A nanobody on a helix-turn-helix domain: how each mutation changes the predicted interface

The target is a helix-turn-helix domain-containing protein from Francisella; domains of this fold commonly bind DNA. The binder is a nanobody, a single antibody domain that reaches its target through three loops, CDR1, CDR2 and CDR3. Residues are numbered straight along each chain.

Target sequence: MTHRHLTLSNRYCIEELLKLGYSTLQISKKIGYSETTIKKELSRNSIKGKYDADTAQKLYESRRSSNNHKLSDR

Starting nanobody: QVQLQESGGGLVQTGGSLRLSCKASGRTSSLRVMAWSRQAPGKQREFVASIALDYDNSYYSGSVKGRFTVSRDNAKETVYLQMNDLKPEDSAVYYCAAKENYAEWDDLSEYKYWGRGTQVTVSS

In silico complex, binder last:
């Protein structure tokens, strides 16, 4: 497992652990990412206070697509 | 085994401000989300705002967005509601609530712990 970007599978796991009441520290230990990474994910990719894995993935993909377009010239 | 105590309510003129506090005590380490709700006489209890305790995220009902701000002081296990530009329709008993998971932040039926409430009265 790499420590780069959270995967969609990771986001489904995060969503379920949140519903079960796991803290951000417990989630970080279960999926193998830092607590900072988990907190950043939840802060950036929640809508109306809710974390939905499919929605979070779309927000992540939108930001990556936007950043790639700013790196034009090829 | 969690107790919530609200404070800061009172009488204020239209356009004024109040700051509510909610202190959680007891076995608070299991809490994940805290929220504010309100209930005016003869009306159903209404979601106002909520805030995550482990990360930076908050959510507001449409009727208070832009006027109210929810915040927290994790060292004191306290959540605040800053209410600006108050209107007569904001008059209600304000209740603090808390839950042990992150599901359905605006569904008041999901909140396990409730305070006794603090009265806010906005005069026209």
């Amino acid at each position: 497992m790499t420590h780069r970007h959270l995967t969609l599978s990771n986001r489904y796991c995060i969503e379920e652990l949140l519903k079960l009441g796991y803290s951000t520290l417990q989630i970080s230990k279960k999926i193998g990412y830092s607590e900072t990474t988990i907190k950043k994910e939840l802060s950036r990719n929640s809508i109306k206070g809710k974390y939905d894995a499919d929605t979070a993935q779309k927000l992540y993909e939108s930001r990556r697509s936007s950043n790639n377009h700013k790196l034009s010239d090829r | 085994q969690v107790q919530l105590q609200e404070s800061g309510g009172g009488l204020v003129q239209t356009g004024g401000s109040l700051r509510l506090s909610c202190k959680a005590s007891g076995r608070t380490s299991s809490l994940r989300v805290m929220a504010w709700s309100r209930q005016a006489p003869g009306k159903q209890r209404e979601f106002v705002a909520s805030i995550a305790l482990d990360y930076d995220n908050s959510y507001y009902s449409g009727s208070v967005k832009g006027r109210f701000t929810v915040s927290r002081d994790n060292a004191k296990e306290t959540v605040y509601l800053q209410m600006n530009d108050l209107k007569p329709e904001d008059s209600a008993v304000y209740y603090c609530a808390a839950k042990e998971n992150y599901a359905e932040w605006d569904d008041l039926s999901e909140y396990k712990y409730w305070g006794r409430g603090t009265q806010v009265t906005v005069s026209s």

The structures here, and every effect on binding, come from a structure prediction model that scores the interface; nothing was measured in the laboratory.

In the starting design, all three loops touch the target. In CDR1, the Arg32 side chain hydrogen-bonds to the backbone of target Gly21 and lies against Ser23, in the loop between two helices. In CDR2, Asp54 hydrogen-bonds to the backbone of target Thr24, Tyr55 covers Lys39 and Leu42 on a helix, the backbone of Asp56 and the side chain of Asn57 both bond to Ser43, and Tyr59 rests on Lys48. In CDR3, Asn101 and Ala103 meet target Lys19, Tyr102 sits on Leu18 and also bonds to it backbone to backbone, and Trp105 contacts Gly49. Glu104 and Asp106 form salt bridges with target Lys50. This design is the first current lead, and each variant is compared with the lead of its moment.

1. The first variant is p.Asn57His/p.Glu100Tyr, and its predicted binding is essentially unchanged. In CDR2, Asn57 gives up its hydrogen bond to the backbone of target Ser43; His57 instead bonds to the backbone of Gly49 and rests against Ser46 and Gly49. In CDR3, residue 100 only grazes target Gly21, as glutamate or as tyrosine. One polar side chain replaces another at position 57, so the exchange of contacts may simply balance out. The starting design stays the current lead.

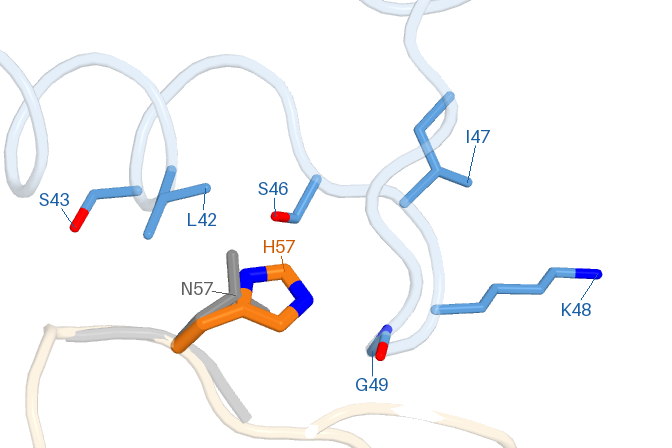
Close-up of p.Asn57His, with the old side chain gray, the new one orange, and target residues Ser43, Ser46 and Gly49 among those in blue. Each close-up shows one of several predicted models, with close polar atoms joined by dashes; the text counts only contacts that most of the models share.

2. The next variant, p.Tyr59Ala, trims a large CDR2 side chain to a methyl group, and predicted affinity stays about level. Tyr59 lies on target Lys48, and the much smaller Ala59 still touches it. Asn57 also gains a hydrogen bond to the backbone of Gly49. In this lead the ring meets only one target residue, so there is probably little to lose. The current lead does not change.

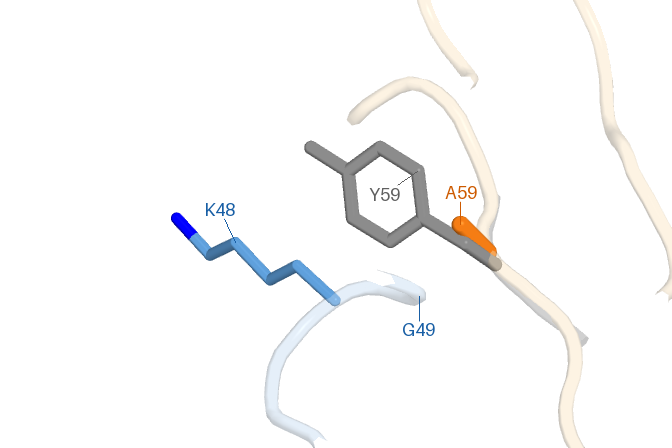
Close-up of p.Tyr59Ala beside target residues Lys48 and Gly49.

3. With p.Tyr102Gly, a CDR3 tyrosine becomes glycine, and predicted binding is stronger. The ring's packing on target Leu18 disappears, but the backbone hydrogen bond to Leu18 remains. Elsewhere, Arg32 now also packs on Tyr22, Asn57 gains a bond to the backbone of Ser46, and Tyr59 reaches Gly49 as well as Lys48. The salt bridge from Glu104 to Lys50 is lost. A likely reason is size: without the bulky ring, neighboring residues may settle better against the target. This variant becomes the current lead.

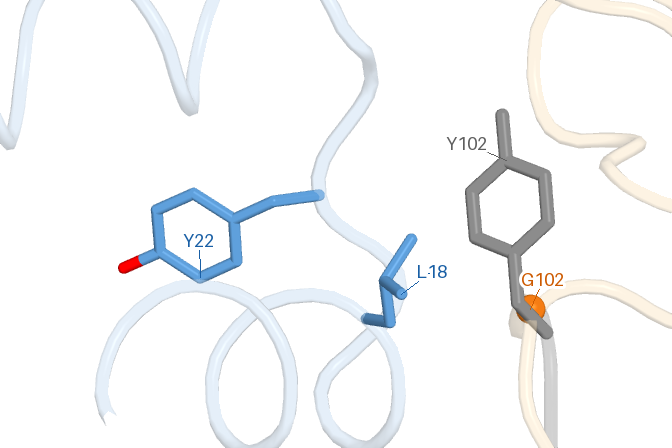
Close-up of p.Tyr102Gly, with target residues Leu18 and Tyr22.

4. The variant p.Asp106Arg reverses a charge in CDR3, and it underperforms the current lead in silico. Asp106 has no steady target contact in this lead, whereas Arg106 hydrogen-bonds to the backbone of target Lys48. Ala103 also gains contacts, with Leu18 and Tyr51. Meanwhile, Asn57 trades its bond to the Ser46 backbone for one to Leu42. On balance the contacts do not clearly explain the drop. The mutation is not carried forward.

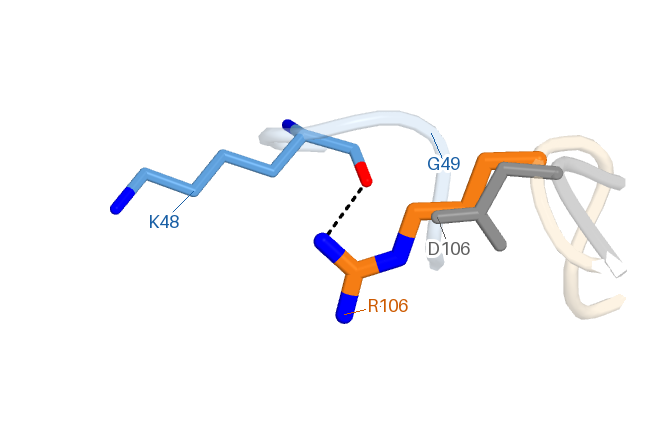
Close-up of p.Asp106Arg near target residues Lys48 and Gly49.

5. The variant p.Arg32Gln/p.Tyr59Gln alters CDR1 and CDR2 together, and predicted affinity falls sharply. In the lead, Arg32 bonds to the backbone of target Gly21 and packs on Tyr22 and Ser23, while Tyr59 covers Lys48 and Gly49. The model finds no reliable placement for the variant, so its new contacts cannot be read. Glutamine is polar but lacks both arginine's charge and tyrosine's ring, a plausible cause, though the two mutations cannot be separated. The lead stands.

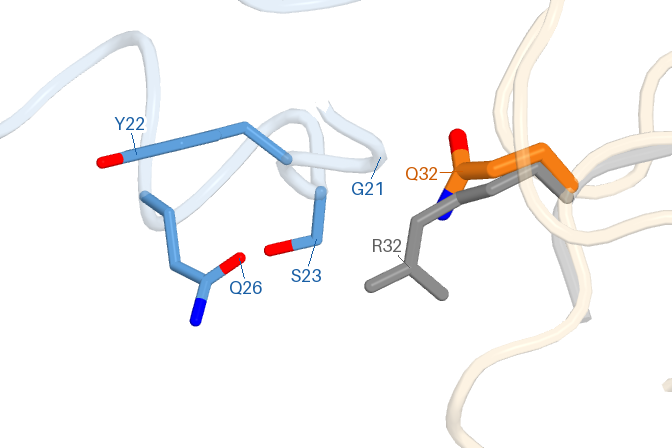
Close-up of p.Arg32Gln laid onto the earlier design's pose, with target residues Gly21, Tyr22, Ser23 and Gln26.

6. In p.Asp54Glu, a CDR2 acid is lengthened by one carbon with its charge kept, and predicted binding is far weaker. Asp54 hydrogen-bonds to the backbone of target Thr24 and packs against that residue. With Glu54 the model no longer settles on a trustworthy pose. Since the charge is the same, the extra length is the probable problem. The current lead keeps Asp54.

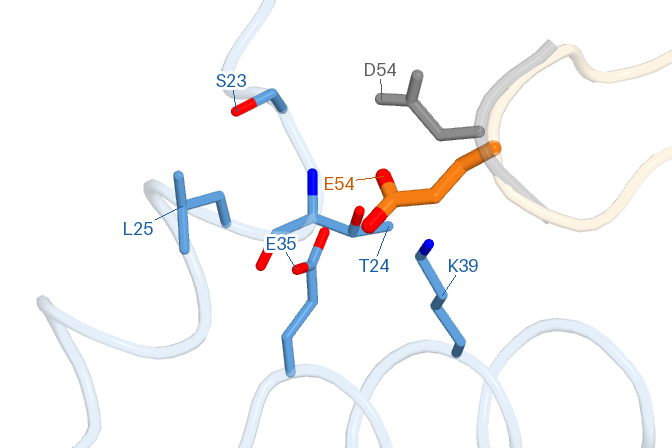
Close-up of p.Asp54Glu laid onto the earlier design's pose, with target residues Ser23, Thr24 and Lys39 among those drawn.

7. The variant p.Tyr59Leu swaps an aromatic CDR2 residue for an aliphatic one, and predicted affinity decreases. Leu59 still packs on target Lys48 and Gly49, as Tyr59 does. The losses lie elsewhere: Trp105 no longer makes its backbone bond to Gly49, and Asn57 bonds to the backbone of Leu42 rather than Ser46. Leucine lacks the flat ring and hydroxyl of tyrosine, which may leave this edge less well held. The lead is retained.

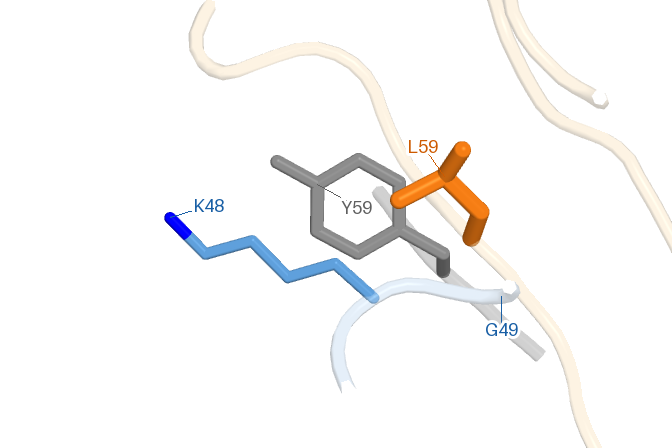
Close-up of p.Tyr59Leu against target residues Lys48 and Gly49.

8. The variant p.Asp56His/p.Asp106Asn removes an acid from CDR2 and another from CDR3, and it underperforms by a wide margin in silico. His56 keeps the backbone hydrogen bond to target Ser43 that Asp56 makes, and Asn106 merely grazes Lys48 and Gly49. The listed contacts therefore do not explain so large a loss. Removing negative charge near a lysine-rich surface may contribute, but the pair does not show which mutation matters more. Neither is kept.

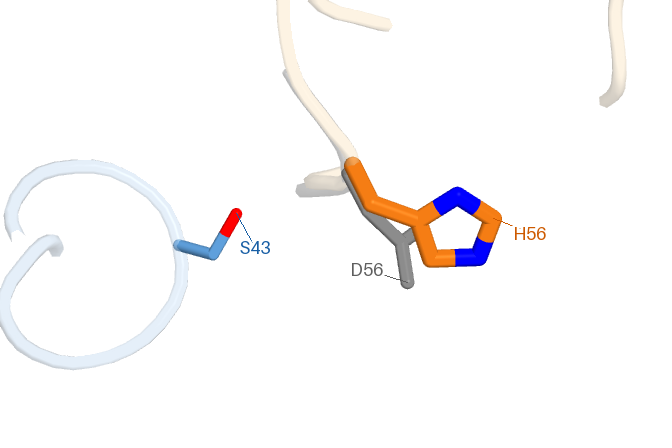
Close-up of p.Asp56His, with target residue Ser43.

9. The variant p.Asp56Asn/p.Gly102Val changes CDR2 and CDR3, and predicted binding is much weaker. Asn56 has no steady contact, so the backbone bond to target Ser43 is gone. Val102 keeps the backbone bond to Leu18 and adds packing on it. Two further bonds vanish, from Asn57 to Ser46 and from Trp105 to Gly49. Valine's extra bulk may disturb the fit despite its new contact, but the loss cannot be assigned to either mutation. The current lead remains.

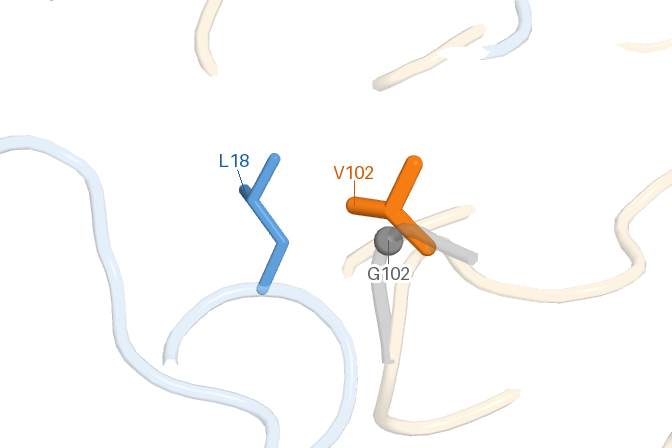
Close-up of p.Gly102Val beside target residue Leu18.

10. In p.Tyr55Arg, a CDR2 aromatic gives way to a charged side chain, and predicted affinity drops steeply. Tyr55 covers target Lys39 and Leu42; for Arg55, no dependable pose emerges. Arginine carries the same charge as Lys39 and suits greasy Leu42 poorly, which offers a simple explanation. Tyr55 stays in the lead.

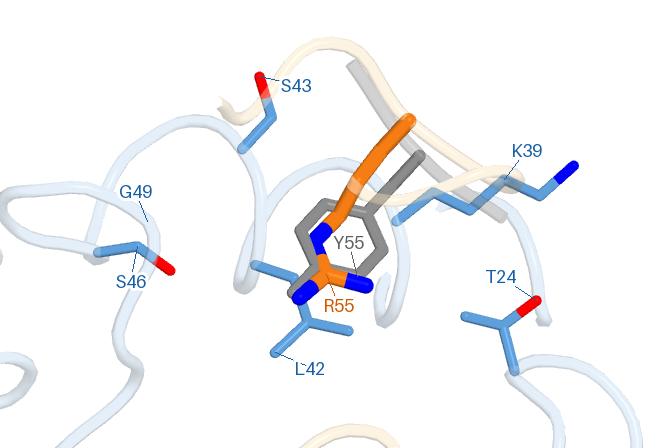
Close-up of p.Tyr55Arg, with target residues Lys39, Leu42 and Ser43 among those drawn.

11. The variant p.Asp106Ser puts a small, neutral residue in CDR3, and the current lead outperforms it in silico. Ser106 makes only slight contact with target Lys48 and Gly49. Arg32, Asp54 and Ala103 pick up contacts with Gly21, Ser23 and Tyr51, yet CDR2 loses the Asp56 backbone bond to Ser43 and the Asn57 bond to Ser46. Those lost polar contacts may outweigh the gains. The mutation is dropped.

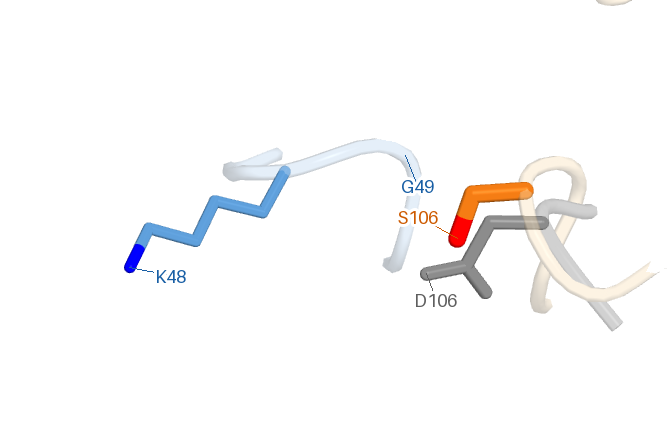
Close-up of p.Asp106Ser near target residues Lys48 and Gly49.

12. The variant p.Arg32Val/p.Tyr55Val places two small aliphatic residues in CDR1 and CDR2, and predicted binding is far weaker. Arg32 bonds to the target's Gly21 backbone and packs on Tyr22 and Ser23, while Tyr55 spans Lys39 and Leu42. The model gives no credible arrangement for the replacements. Valine cannot supply arginine's hydrogen bonds or tyrosine's broad ring, though the two effects stay entangled. The lead is unchanged.

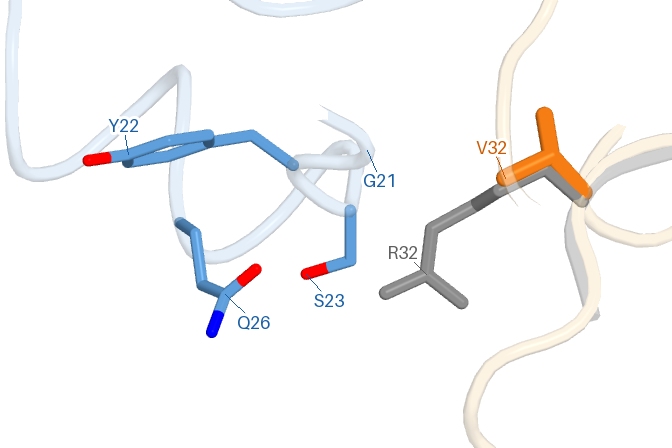
Close-up of p.Arg32Val laid onto the earlier design's pose, with target residues Gly21, Tyr22, Ser23 and Gln26.

13. With p.Tyr55His/p.Trp105Gln, two aromatic residues become smaller polar ones, and predicted affinity falls by a large amount. Both replacements touch the same target residues as before: His55 meets Lys39 and Leu42, and Gln105 meets Gly49. Asp54 gains a backbone bond to Lys39, and Glu104 a salt bridge with Lys50. However, Asp56 and Asn57 lose their bonds to Ser43, and Asn57 also loses Ser46. Reduced aromatic surface may loosen the grip, but the share of each mutation is unknown. The lead holds.

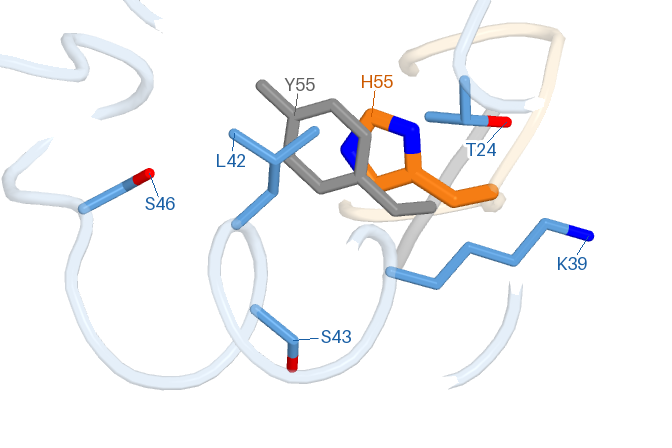
Close-up of p.Tyr55His, with target residues Lys39, Leu42 and Ser43 among those drawn.

14. The variant p.Asp54Asn/p.Glu104Leu removes two negative charges, and it trails the current lead badly in silico. Asn54 still packs on target Thr24 but loses the hydrogen bond to its backbone. Residue 104 has only light contact with Lys50 either way. The bonds from Asn57 to Ser46 and from Trp105 to Gly49 disappear too. Asparagine is nearly the size of aspartate, so the missing charge at position 54 is a reasonable suspect, though not an isolated one. Neither mutation is adopted.

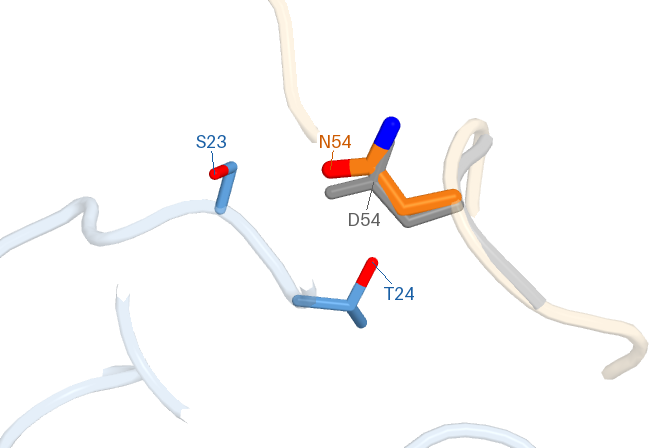
Close-up of p.Asp54Asn, with target residues Ser23 and Thr24.

15. In p.Tyr55Ser/p.Gly102Tyr, CDR2 loses a ring while CDR3 regains the tyrosine of the starting design, and predicted binding is much weaker. Tyr55 packs on target Lys39 and Leu42, and Gly102 holds Leu18 through its backbone. No convincing pose is found for the variant. Serine is too small to cover Leu42 as tyrosine does, and the returning bulk at position 102 may add to the cost. The current lead continues.

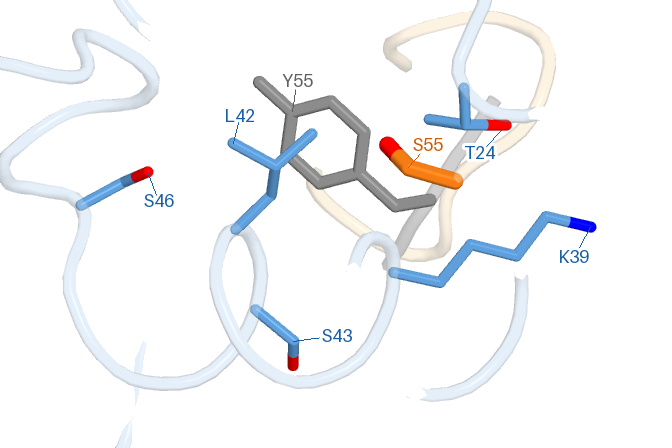
Close-up of p.Tyr55Ser, with target residues Lys39, Leu42 and Ser43 among those drawn.

16. The variant p.Glu100Asp/p.Asp106Arg pairs a shortened acid with a reversed charge, both in CDR3, and predicted affinity increases. Asp100 just brushes target Gly21, as Glu100 does. Arg106 packs on Lys48 and Gly49, where Asp106 has no steady contact. That added packing may help, but p.Asp106Arg alone lowers predicted binding in variant 4, so the benefit appears to depend on the pairing. The contacts do not show how residue 100 contributes. Both mutations enter the current lead.

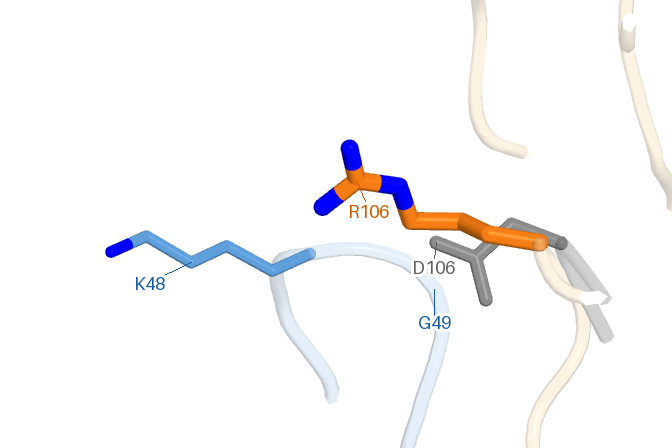
Close-up of p.Asp106Arg in the variant that also carries p.Glu100Asp, with target residues Lys48 and Gly49.

17. The variant p.Asp100Ser replaces the CDR3 acid with a neutral residue, and predicted binding is weaker. Asp100 has a faint contact with target Gly21; Ser100 has equally faint ones with Leu18 and Gly21. The contacts thus say little about the cause. Loss of negative charge is one possibility, but the neutral Tyr100 of variant 1 brings no clear penalty in its own pairing. Asp100 is kept.

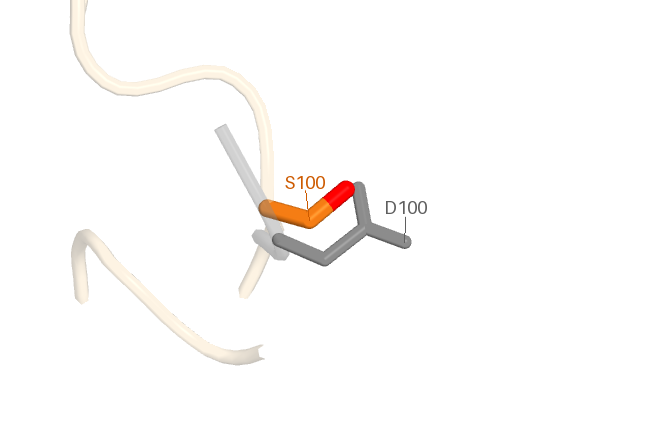
Close-up of p.Asp100Ser, where no target residue is near enough to be drawn.

18. The variant p.Arg32Val/p.Asp54Leu exchanges two charged residues, in CDR1 and CDR2, for aliphatic ones, and predicted affinity falls sharply. Arg32 and Asp54 hydrogen-bond to the backbones of target Gly21 and Thr24. The model proposes no reliable pose for the variant. Valine and leucine side chains cannot form such bonds, which plausibly accounts for the loss, although the mutations are not tested apart. The current lead is kept.

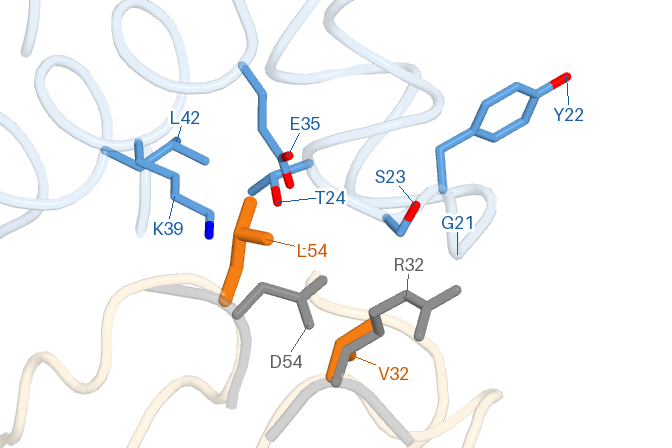
Close-up of p.Arg32Val/p.Asp54Leu laid onto the earlier design's pose, with target residues Gly21, Thr24, Lys39 and Leu42 among those drawn.

The overall best design is therefore the starting nanobody with p.Glu100Asp/p.Tyr102Gly/p.Asp106Arg. Its predicted binding is far stronger than that of the starting design, and its modelled interface is confident.

Final nanobody: QVQLQESGGGLVQTGGSLRLSCKASGRTSSLRVMAWSRQAPGKQREFVASIALDYDNSYYSGSVKGRFTVSRDNAKETVYLQMNDLKPEDSAVYYCAAKDNGAEWRDLSEYKYWGRGTQVTVSS

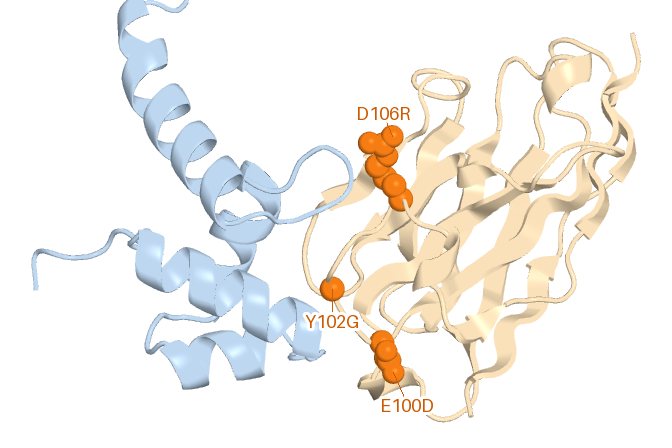
The whole final complex, with the target pale blue, the binder pale orange, and the side chains that differ from the start shown as orange spheres.

What this target wants from a binder

The predictions favor a CDR1 and CDR2 core that is left largely alone. Position 54 wants aspartate: glutamate alone is costly, and asparagine and leucine fare badly in pairs. Position 55 favors tyrosine over Lys39 and Leu42; arginine alone fails to keep a confident pose, and valine, histidine and serine all sit in much weaker pairs. Arg32 appears valuable for reaching Gly21, and Asp56 for holding Ser43, but both are tested only in combination. Asn57 is best kept for its bonds to Ser43 and Ser46, since several weaker variants lose the Ser46 bond. At position 59, an aromatic ring is favored once it spans Lys48 and Gly49, although alanine costs nothing in the starting design.

In CDR3, position 102 favors glycine, whose backbone is enough to hold Leu18; bulk there is best avoided. Trp105 is worth keeping at Gly49, with the doubt that its only replacement comes in a pair. Arginine at 106 is favored together with Asp100, not with Glu100. The general lesson is to match size and charge closely at the core, and to judge edge positions in combination.